Biochemist: The target is a glyoxalase-like domain-containing protein from Micromonosporaceae.

Target sequence: MSERFVIHLPVVANDLLSAQRLARVVAHWTHVLPQTEPGGATVSREDDQNVRHWVFCDRIMDGGRRCLLRPDHDGACSRRPGRR

Starting antibody Fv, numbered sequentially along each chain: VH: EVQLVESGGGLVQPGGSLRLSCAASGFTISSYKMNWVRQAPGKGLEWVGEIDDFTSGGTTHYAESVKGRFTISRDDSKNSLYLQMNSLKTEDTAVYYCARNGRVVTRTIILETGLDPWGQGTTVTVSS VL: DIVMTQTPLSLSVTPGQPASISCKSSQSLLDSEGYTFLNWVLQKPGQSPQRLIYEASKRSSGVPDRFSGSGSGTDFTLKISRVEAEDVGVYYCMQSRKRSTFGQGTKLEIK

Computed backbone of the complex, before any changes:
């Protein structure tokens, strides 16, 4: 049985919104890897770990995989990054 | 139901060691930041230390009064939190509580909140 | 470490009367996003602590609305609009902005 791990990726960005955009870019690069679940990604300020910001919608779709649309999207959930 | 149950307290001589356990039910212990808090007889609450949730790397932090003597760990297979106490002193005499950081989850954020729930406590007496 | 200072340390109240407890922190508990990491905890006689208030003013589930929290930054207040016999115990403020620290506690008794 596989063990579960988390990769922590420090980033520098102008603001939170920019950091979230960068996280979406990383997710687009990694979502083809079956070992990853980028839909669960969050961003937090380095000095404020009490607040984590969803990168994607927090809903779980049928089949147990997470939605990859933005947190505030309209319409049905989807695993196609960048669609709204 | 979400519950925490401490055990392992007892009487120990100064310089001795003791391991406390905290069994979690109703939630996965590694998914939350967990804490040990103690209360000396007739005194207030004193934070002892914490272990971060799995997604934050499981990092531990300790109060200065116990640093180097106490070690917090968890065992995911038993859904349990531990406090290993070494080089015990009389001032370590207290009721020891485990407590979970509460959490608010919205569509945009996960917000850590204060300690909720608390266990029932287990008593440690360090005496000659 | 952030030092939490409560006043008063003891309070004796006639049933049905209001009570107020003050808590001051040595550093701001407000983060850069506007969240406040101040909590109130009650320990009833012979019981373990239980959370009453989080985020300075939000009541935990099951906490009666006669309990209210207010304040920001470094100055905080817990108010009980009408004290009841079941409210006896020790009230602690605590911060969770950094490593958790507690006030000294305020013992509430019924006259």
């Amino acid at each position: 049985m596989s063990e579960r791990f988390v990769i922590h990726l420090p980033v520098v960005a102008n603001d939170l919104l920019s950091a979230q955009r960068l996280a979406r870019v990383v997710a687009h690069w990694t979502h083809v890897l079956p070992q990853t679940e980028p839909g669960g990604a969050t961003v937090s300020r380095e000095d404020d770990q009490n607040v984590r910001h969803w990168v994607f919608c927090d809903r779980i779709m049928d089949g147990g995989r997470r939605c990859l649309l933005r947190p505030d999207h309209d319409g049905a959930c989807s695993r196609r990054p960048g669609r709204r | 139901e979400v519950q925490l149950v401490e055990s392992g307290g007892g009487l120990v001589q100064p310089g001795g060691s003791l391991r406390l356990s905290c069994a979690a039910s109703g939630f996965t212990i590694s998914s939350y930041k967990m804490n040990w808090v103690r209360q000396a007889p007739g005194k207030g609450l004193e934070w002892v230390g914490e272990i971060d949730d799995f997604t934050s790397g499981g990092t531990t932090h300790y109060a200065e009064s116990v640093k180097g003597r106490f070690t917090i760990s968890r065992d995911d297979s038993k859904n349990s939190l531990y406090l290993q106490m070494n080089s015990l002193k009389t001032e370590d005499t207290a009721v020891y509580y485990c407590a979970r950081n509460g959490r608010v989850v919205t569509r945009t954020i996960i917000l850590e909140t204060g300690l909720d729930p608390w266990g029932q406590g287990t008593t440690v007496t360090v005496s000659s | 470490d952030i030092v939490m200072t409560q006043t008063p340390l003891s309070l004796s109240v006639t049933p049905g009367q209001p009570a107020s407890i003050s808590c001051k922190s040595s550093q701001s508990l407000l983060d850069s996003e506007g969240y406040t990491f101040l909590n109130w905890v009650l320990q009833k006689p012979g019981q373990s602590p239980q959370r009453l208030i989080y985020e300075a003013s939000k009541r935990s589930s099951g906490v009666p609305d006669r309990f209210s929290g207010s304040g920001s930054g470094t100055d905080f207040t817990l108010k009980i609009s009408r004290v009841e016999a079941e409210d006896v115990g020790v009230y602690y403020c605590m911060q969770s902005r950094k490593r958790s620290t507690f006030g000294q506690g305020t013992k509430l008794e019924i006259k």

Structural biologist: Every structure here, and every gain, loss or tie, is computed rather than measured.

Biochemist: The first trial is VH T108Y, in CDR-H3. What does the threonine touch, and how does tyrosine compare?

Structural biologist: The threonine makes a backbone-to-backbone hydrogen bond with target W54. The tyrosine variant ranks higher and becomes the template, the design on which further changes are made. It keeps that bond and also rests against target P71, probably because the ring reaches a nonpolar surface that threonine cannot. VH R107 also no longer sits near the similarly charged target R59.

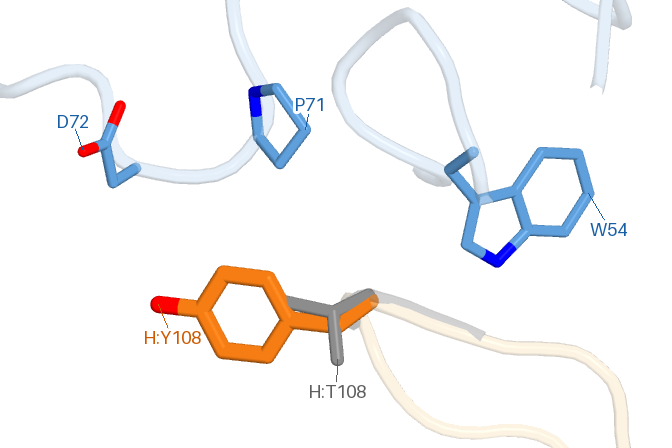
VH T108Y, with the old side chain in gray, the new one in orange and target W54, P71 and D72 in blue. Dashes in these pictures mark polar contacts in a single prediction; the description keeps to bonds found in a majority of the models.

Biochemist: What about VH D53W, in CDR-H2?

Structural biologist: The aspartate forms a salt bridge with target R52. With tryptophan, predicted binding is reduced, so D53 stays. The indole lies against target H8 and R52, but the salt bridge is gone, as is the hydrogen bond from VH T55 to that arginine. Extra bulk seems a poor trade for a complementary charge.

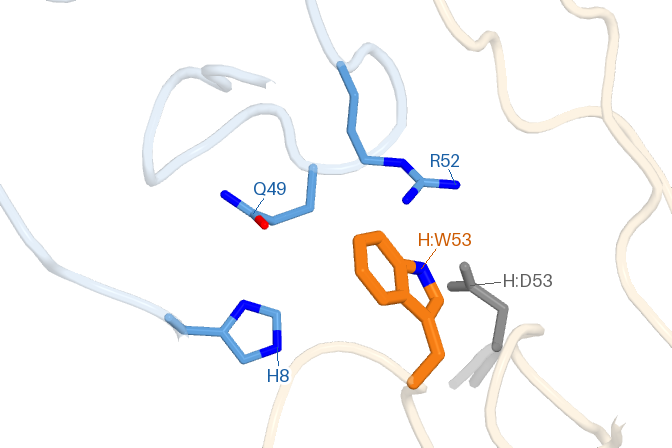
VH D53W beside target H8, Q49 and R52.

Biochemist: Next is VH S56G/E112N. Where do those sit?

Structural biologist: S56, in CDR-H2, only grazes target H8, while E112, in CDR-H3, lies against target N50 and pairs with its backbone. The double change gives a better predicted binder and is carried forward. VH N112 keeps those contacts and adds a hydrogen bond to target N50, as does VH K33, while G56 remains peripheral. A neutral amide may suit this polar spot, but neither change is tested alone, so the credit cannot be assigned.

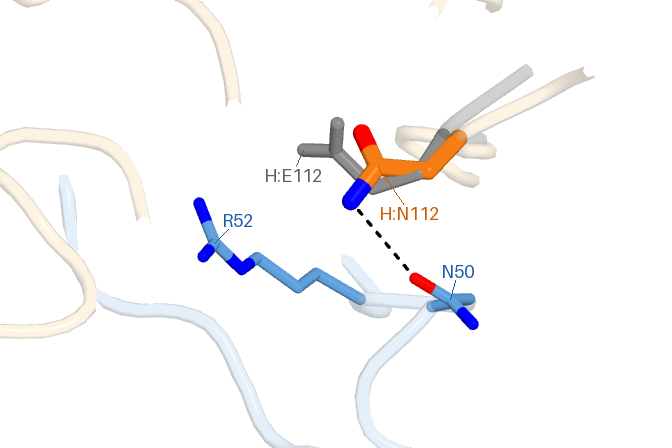
VH E112N with target N50 and R52.

Biochemist: How does VL F37I, in CDR-L1, fare?

Structural biologist: The phenylalanine presses against target N50. Isoleucine ranks lower than the template and is dropped. It hardly reaches that asparagine, and across the interface VH F54 loses contact with target R4 and F5. The flat ring probably supports the target's loop in a way that a shorter, branched side chain cannot.

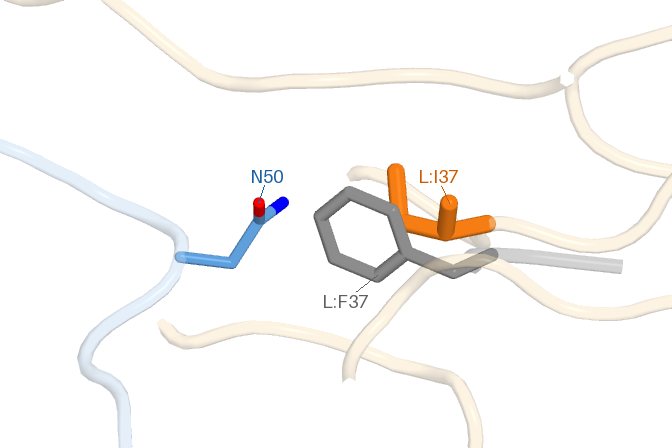
VL F37I near target N50, with the old binder superimposed on the new pose.

Biochemist: And VH I109L/N112Y, both in CDR-H3?

Structural biologist: I109 nestles against target V51 and H53, and N112 hydrogen-bonds to target N50. The pair makes a poorer predicted binder, so the template stands. VH Y112 gains packing and a hydrogen bond with target R52 but loses the side-chain bond to N50. VH L109 makes only faint contact, and VL Y35 comes away from target V51. Looser packing along this strand may be the cause, though either change could be responsible.

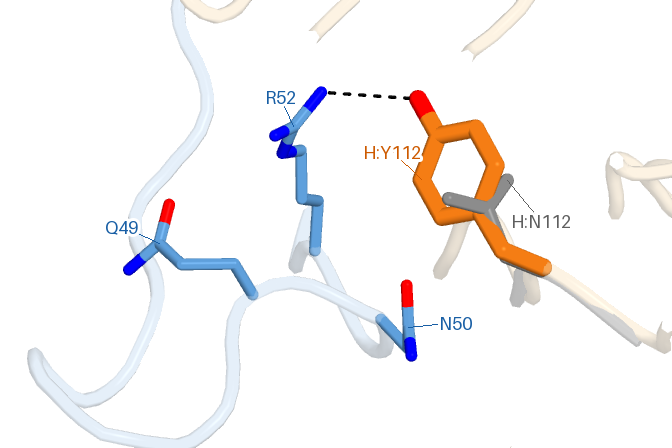
VH N112Y alongside target Q49, N50 and R52.

Biochemist: What happens with VH Y108R?

Structural biologist: In the current template, the tyrosine lies on target P71 and D72 and bonds to the W54 backbone. Arginine ranks lower, and tyrosine is retained. The backbone bond survives, but the packing disappears and no salt bridge with target D72 replaces it. Since tyrosine outranks both threonine and arginine, the ring's fit against the proline is probably what counts.

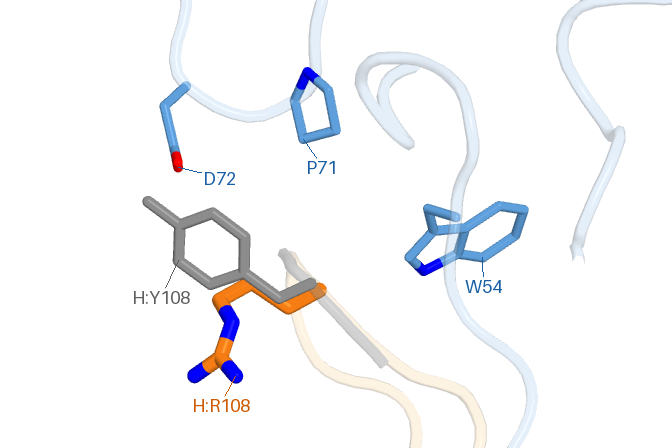
VH Y108R with target W54, P71 and D72.

Biochemist: Back in CDR-H2, what does VH T55V do?

Structural biologist: The threonine leans on target R52 and has a backbone hydrogen bond to target H8. Predicted binding is improved with valine, which joins the template. It still touches the arginine, but the H8 bond is lost, along with side-chain bonds from VH K33 and N112 to target N50. The contacts don't explain the gain. Possibly a methyl group costs less to bury here than a hydroxyl.

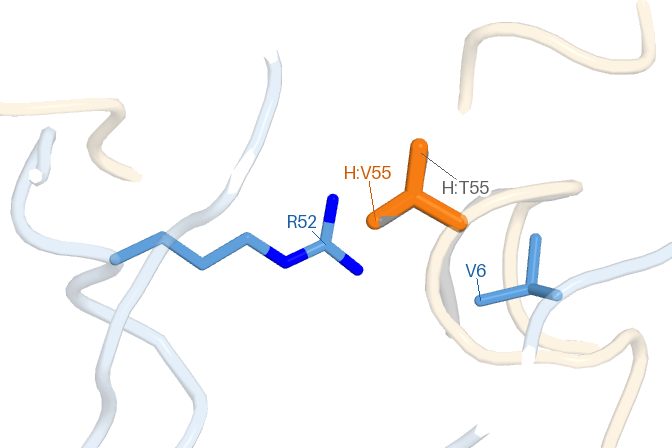
VH T55V next to target V6 and R52.

Biochemist: How about VH K33Q, in CDR-H1?

Structural biologist: At this stage the lysine only brushes target N50. The glutamine variant ranks lower and is set aside. Its contact is just as faint, and VH N112 even regains its hydrogen bond to that asparagine, so the interface offers no clear reason for the drop.

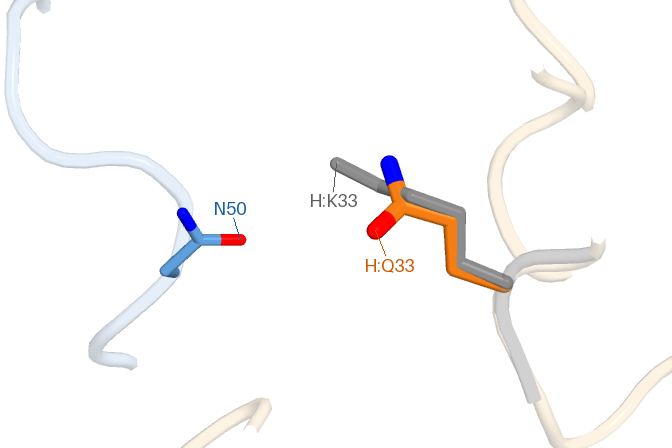
VH K33Q near target N50.

Biochemist: The next trial is VH I109A. What does it show?

Structural biologist: The isoleucine covers target V51 and H53. Alanine makes a poorer predicted binder, so I109 remains. The methyl group scarcely reaches the strand, and VL contacts go too: D31 with target D48, Y35 with target V51, and the salt bridge from E33 to target R45. Isoleucine probably fills this space and helps seat CDR-L1, which would also fit the looser packing in the leucine-containing variant.

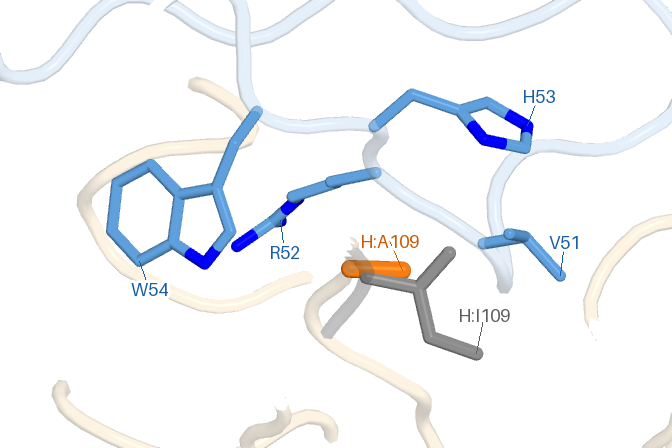
VH I109A opposite target V51, R52, H53 and W54.

Biochemist: And VH L111H, further along that loop?

Structural biologist: The leucine has only glancing contact with target N50 and V51. Predicted binding is sharply reduced with histidine, and the change is discarded. Histidine touches the same residues just as lightly, while VL Y35 loses its packing against target V51. That hardly accounts for so large a fall. Leucine may help shape CDR-H3 in a way that a polar ring cannot.

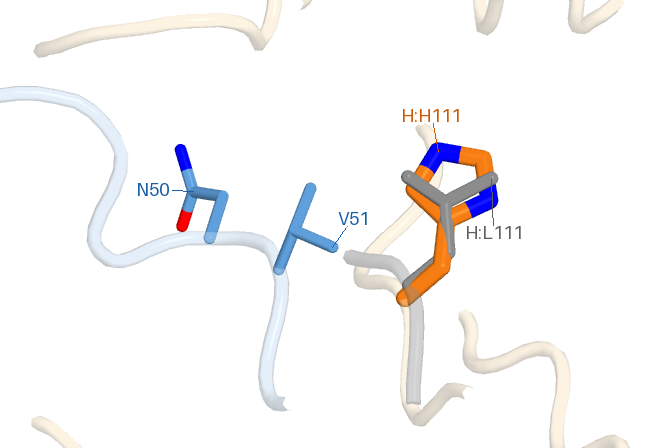
VH L111H beside target N50 and V51.

Biochemist: Over in CDR-L3, what comes of VL S96F?

Structural biologist: The serine has a backbone hydrogen bond to target N50. Phenylalanine ranks higher, giving a new template. It preserves the bond and adds packing against that asparagine, although VL R97 loses its own bond there. VH N112 regains its side-chain bond to target N50, and VH V105 settles against target W54. The ring plausibly helps by enclosing the asparagine more fully.

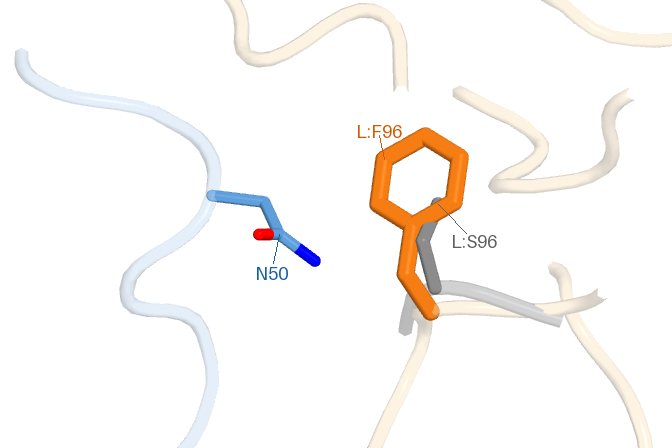
VL S96F with target N50.

Biochemist: What about VH R103T, in CDR-H3?

Structural biologist: The arginine sits near another positive charge, target R52. Predicted binding is essentially unchanged, so the template keeps R103. Threonine removes the like-charge pairing but makes no consistent target contact, while VH R107 now touches target P71. Perhaps the repulsion is mild, or its relief is offset elsewhere.

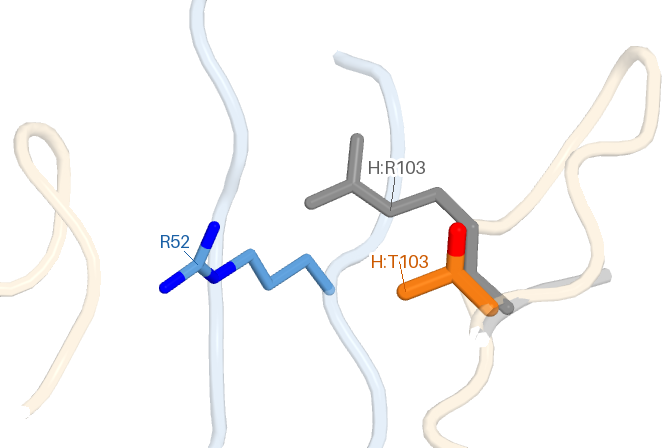
VH R103T and target R52.

Biochemist: And VL R97K, in CDR-L3?

Structural biologist: This arginine donates a hydrogen bond to the backbone of target D47. Lysine ranks about level with it and is not adopted. The bond is lost, leaving just a light touch on target N50, which suggests that it contributes little.

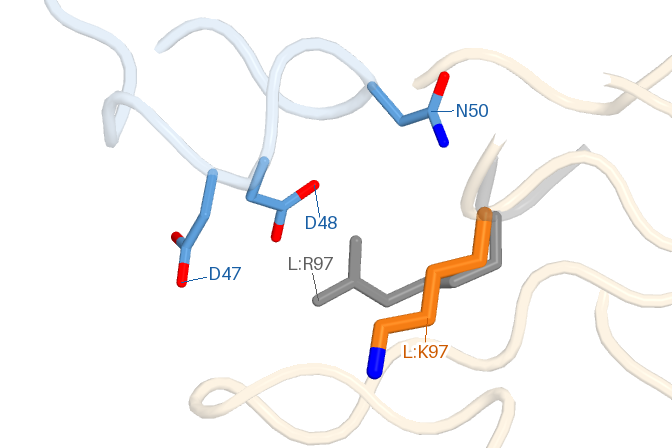
VL R97K near target D47, D48 and N50.

Biochemist: How does VH F54M/V55F, in CDR-H2, turn out?

Structural biologist: F54 spreads across target R4, F5 and V6, and V55 rests on target R52. The variant ranks lower, leaving the template as it is. Methionine holds on to only target R4, and the new phenylalanine makes little contact with target V6, H8 or R52. Both positions lose packing, a likely reason for the decline, but their effects cannot be separated.

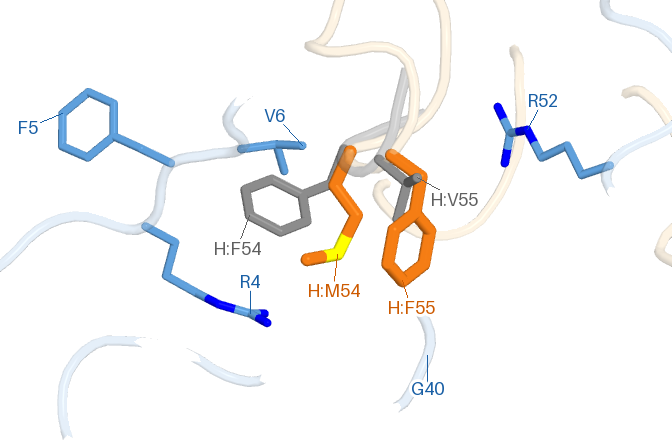
VH F54M/V55F with target R4, F5, V6, G40 and R52.

Biochemist: What does VH T106K do in CDR-H3?

Structural biologist: The threonine has a backbone hydrogen bond to target W54. Lysine gives a far poorer predicted binder and is not kept. That bond persists, so direct contacts leave the loss unexplained. The loop may need a small, branched residue here, or may tolerate another positive charge poorly beside VH R107.

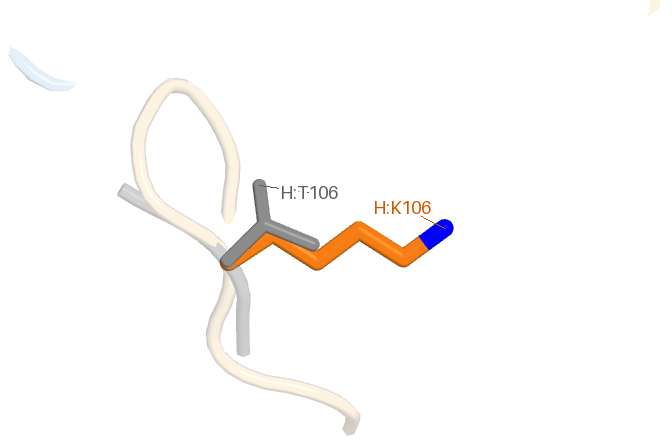
Close-up of VH T106K, with no target residue near enough to be drawn.

Biochemist: Which design comes out best overall?

Structural biologist: The one carrying VH T55V/S56G/T108Y/E112N and VL S96F. It ranks far higher than the starting antibody, and its interface is predicted with confidence.

Final sequences: VH: EVQLVESGGGLVQPGGSLRLSCAASGFTISSYKMNWVRQAPGKGLEWVGEIDDFVGGGTTHYAESVKGRFTISRDDSKNSLYLQMNSLKTEDTAVYYCARNGRVVTRYIILNTGLDPWGQGTTVTVSS VL: DIVMTQTPLSLSVTPGQPASISCKSSQSLLDSEGYTFLNWVLQKPGQSPQRLIYEASKRSSGVPDRFSGSGSGTDFTLKISRVEAEDVGVYYCMQFRKRSTFGQGTKLEIK

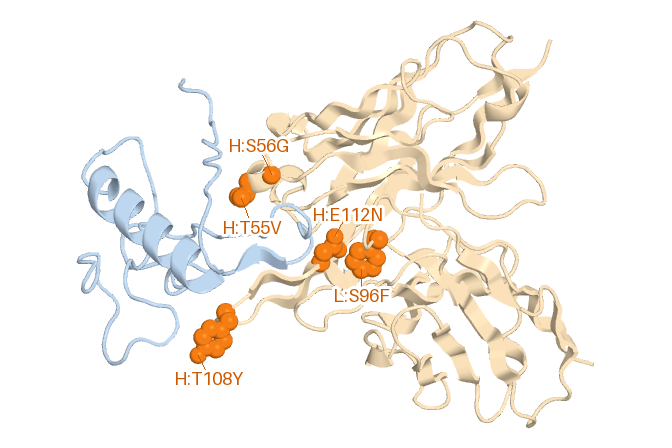
The whole final complex, with the target in pale blue, the binder in pale orange and side chains that differ from the start as orange spheres.

Biochemist: So what does this target want from a binder?

Structural biologist: The predictions favor a CDR-H3 that runs along the target's backbone, with VH positions 108, 110 and 112 hydrogen-bonding to target W54, R52 and N50, respectively. Side chains build on that pairing: an aromatic ring at VH 108 over target P71, and isoleucine at VH 109 against target V51 and H53. Around target N50, they favor phenylalanines at VL 37 and 96, plus asparagine at VH 112, whose gain comes only in company with VH G56.

In CDR-H2, the preferred arrangement is an acidic VH 53 and a compact, nonpolar VH 55 at target R52, with VH F54 across target R4 to V6. VL E33 and Y35 also engage target R45 and V51, respectively, though neither is varied.

The predictions argue against trading the target R52 salt bridge for bulk, shrinking well-fitted side chains and, above all, placing lysine at VH 106 or histidine at VH 111. A side chain that makes little contact with the target is not necessarily free to change.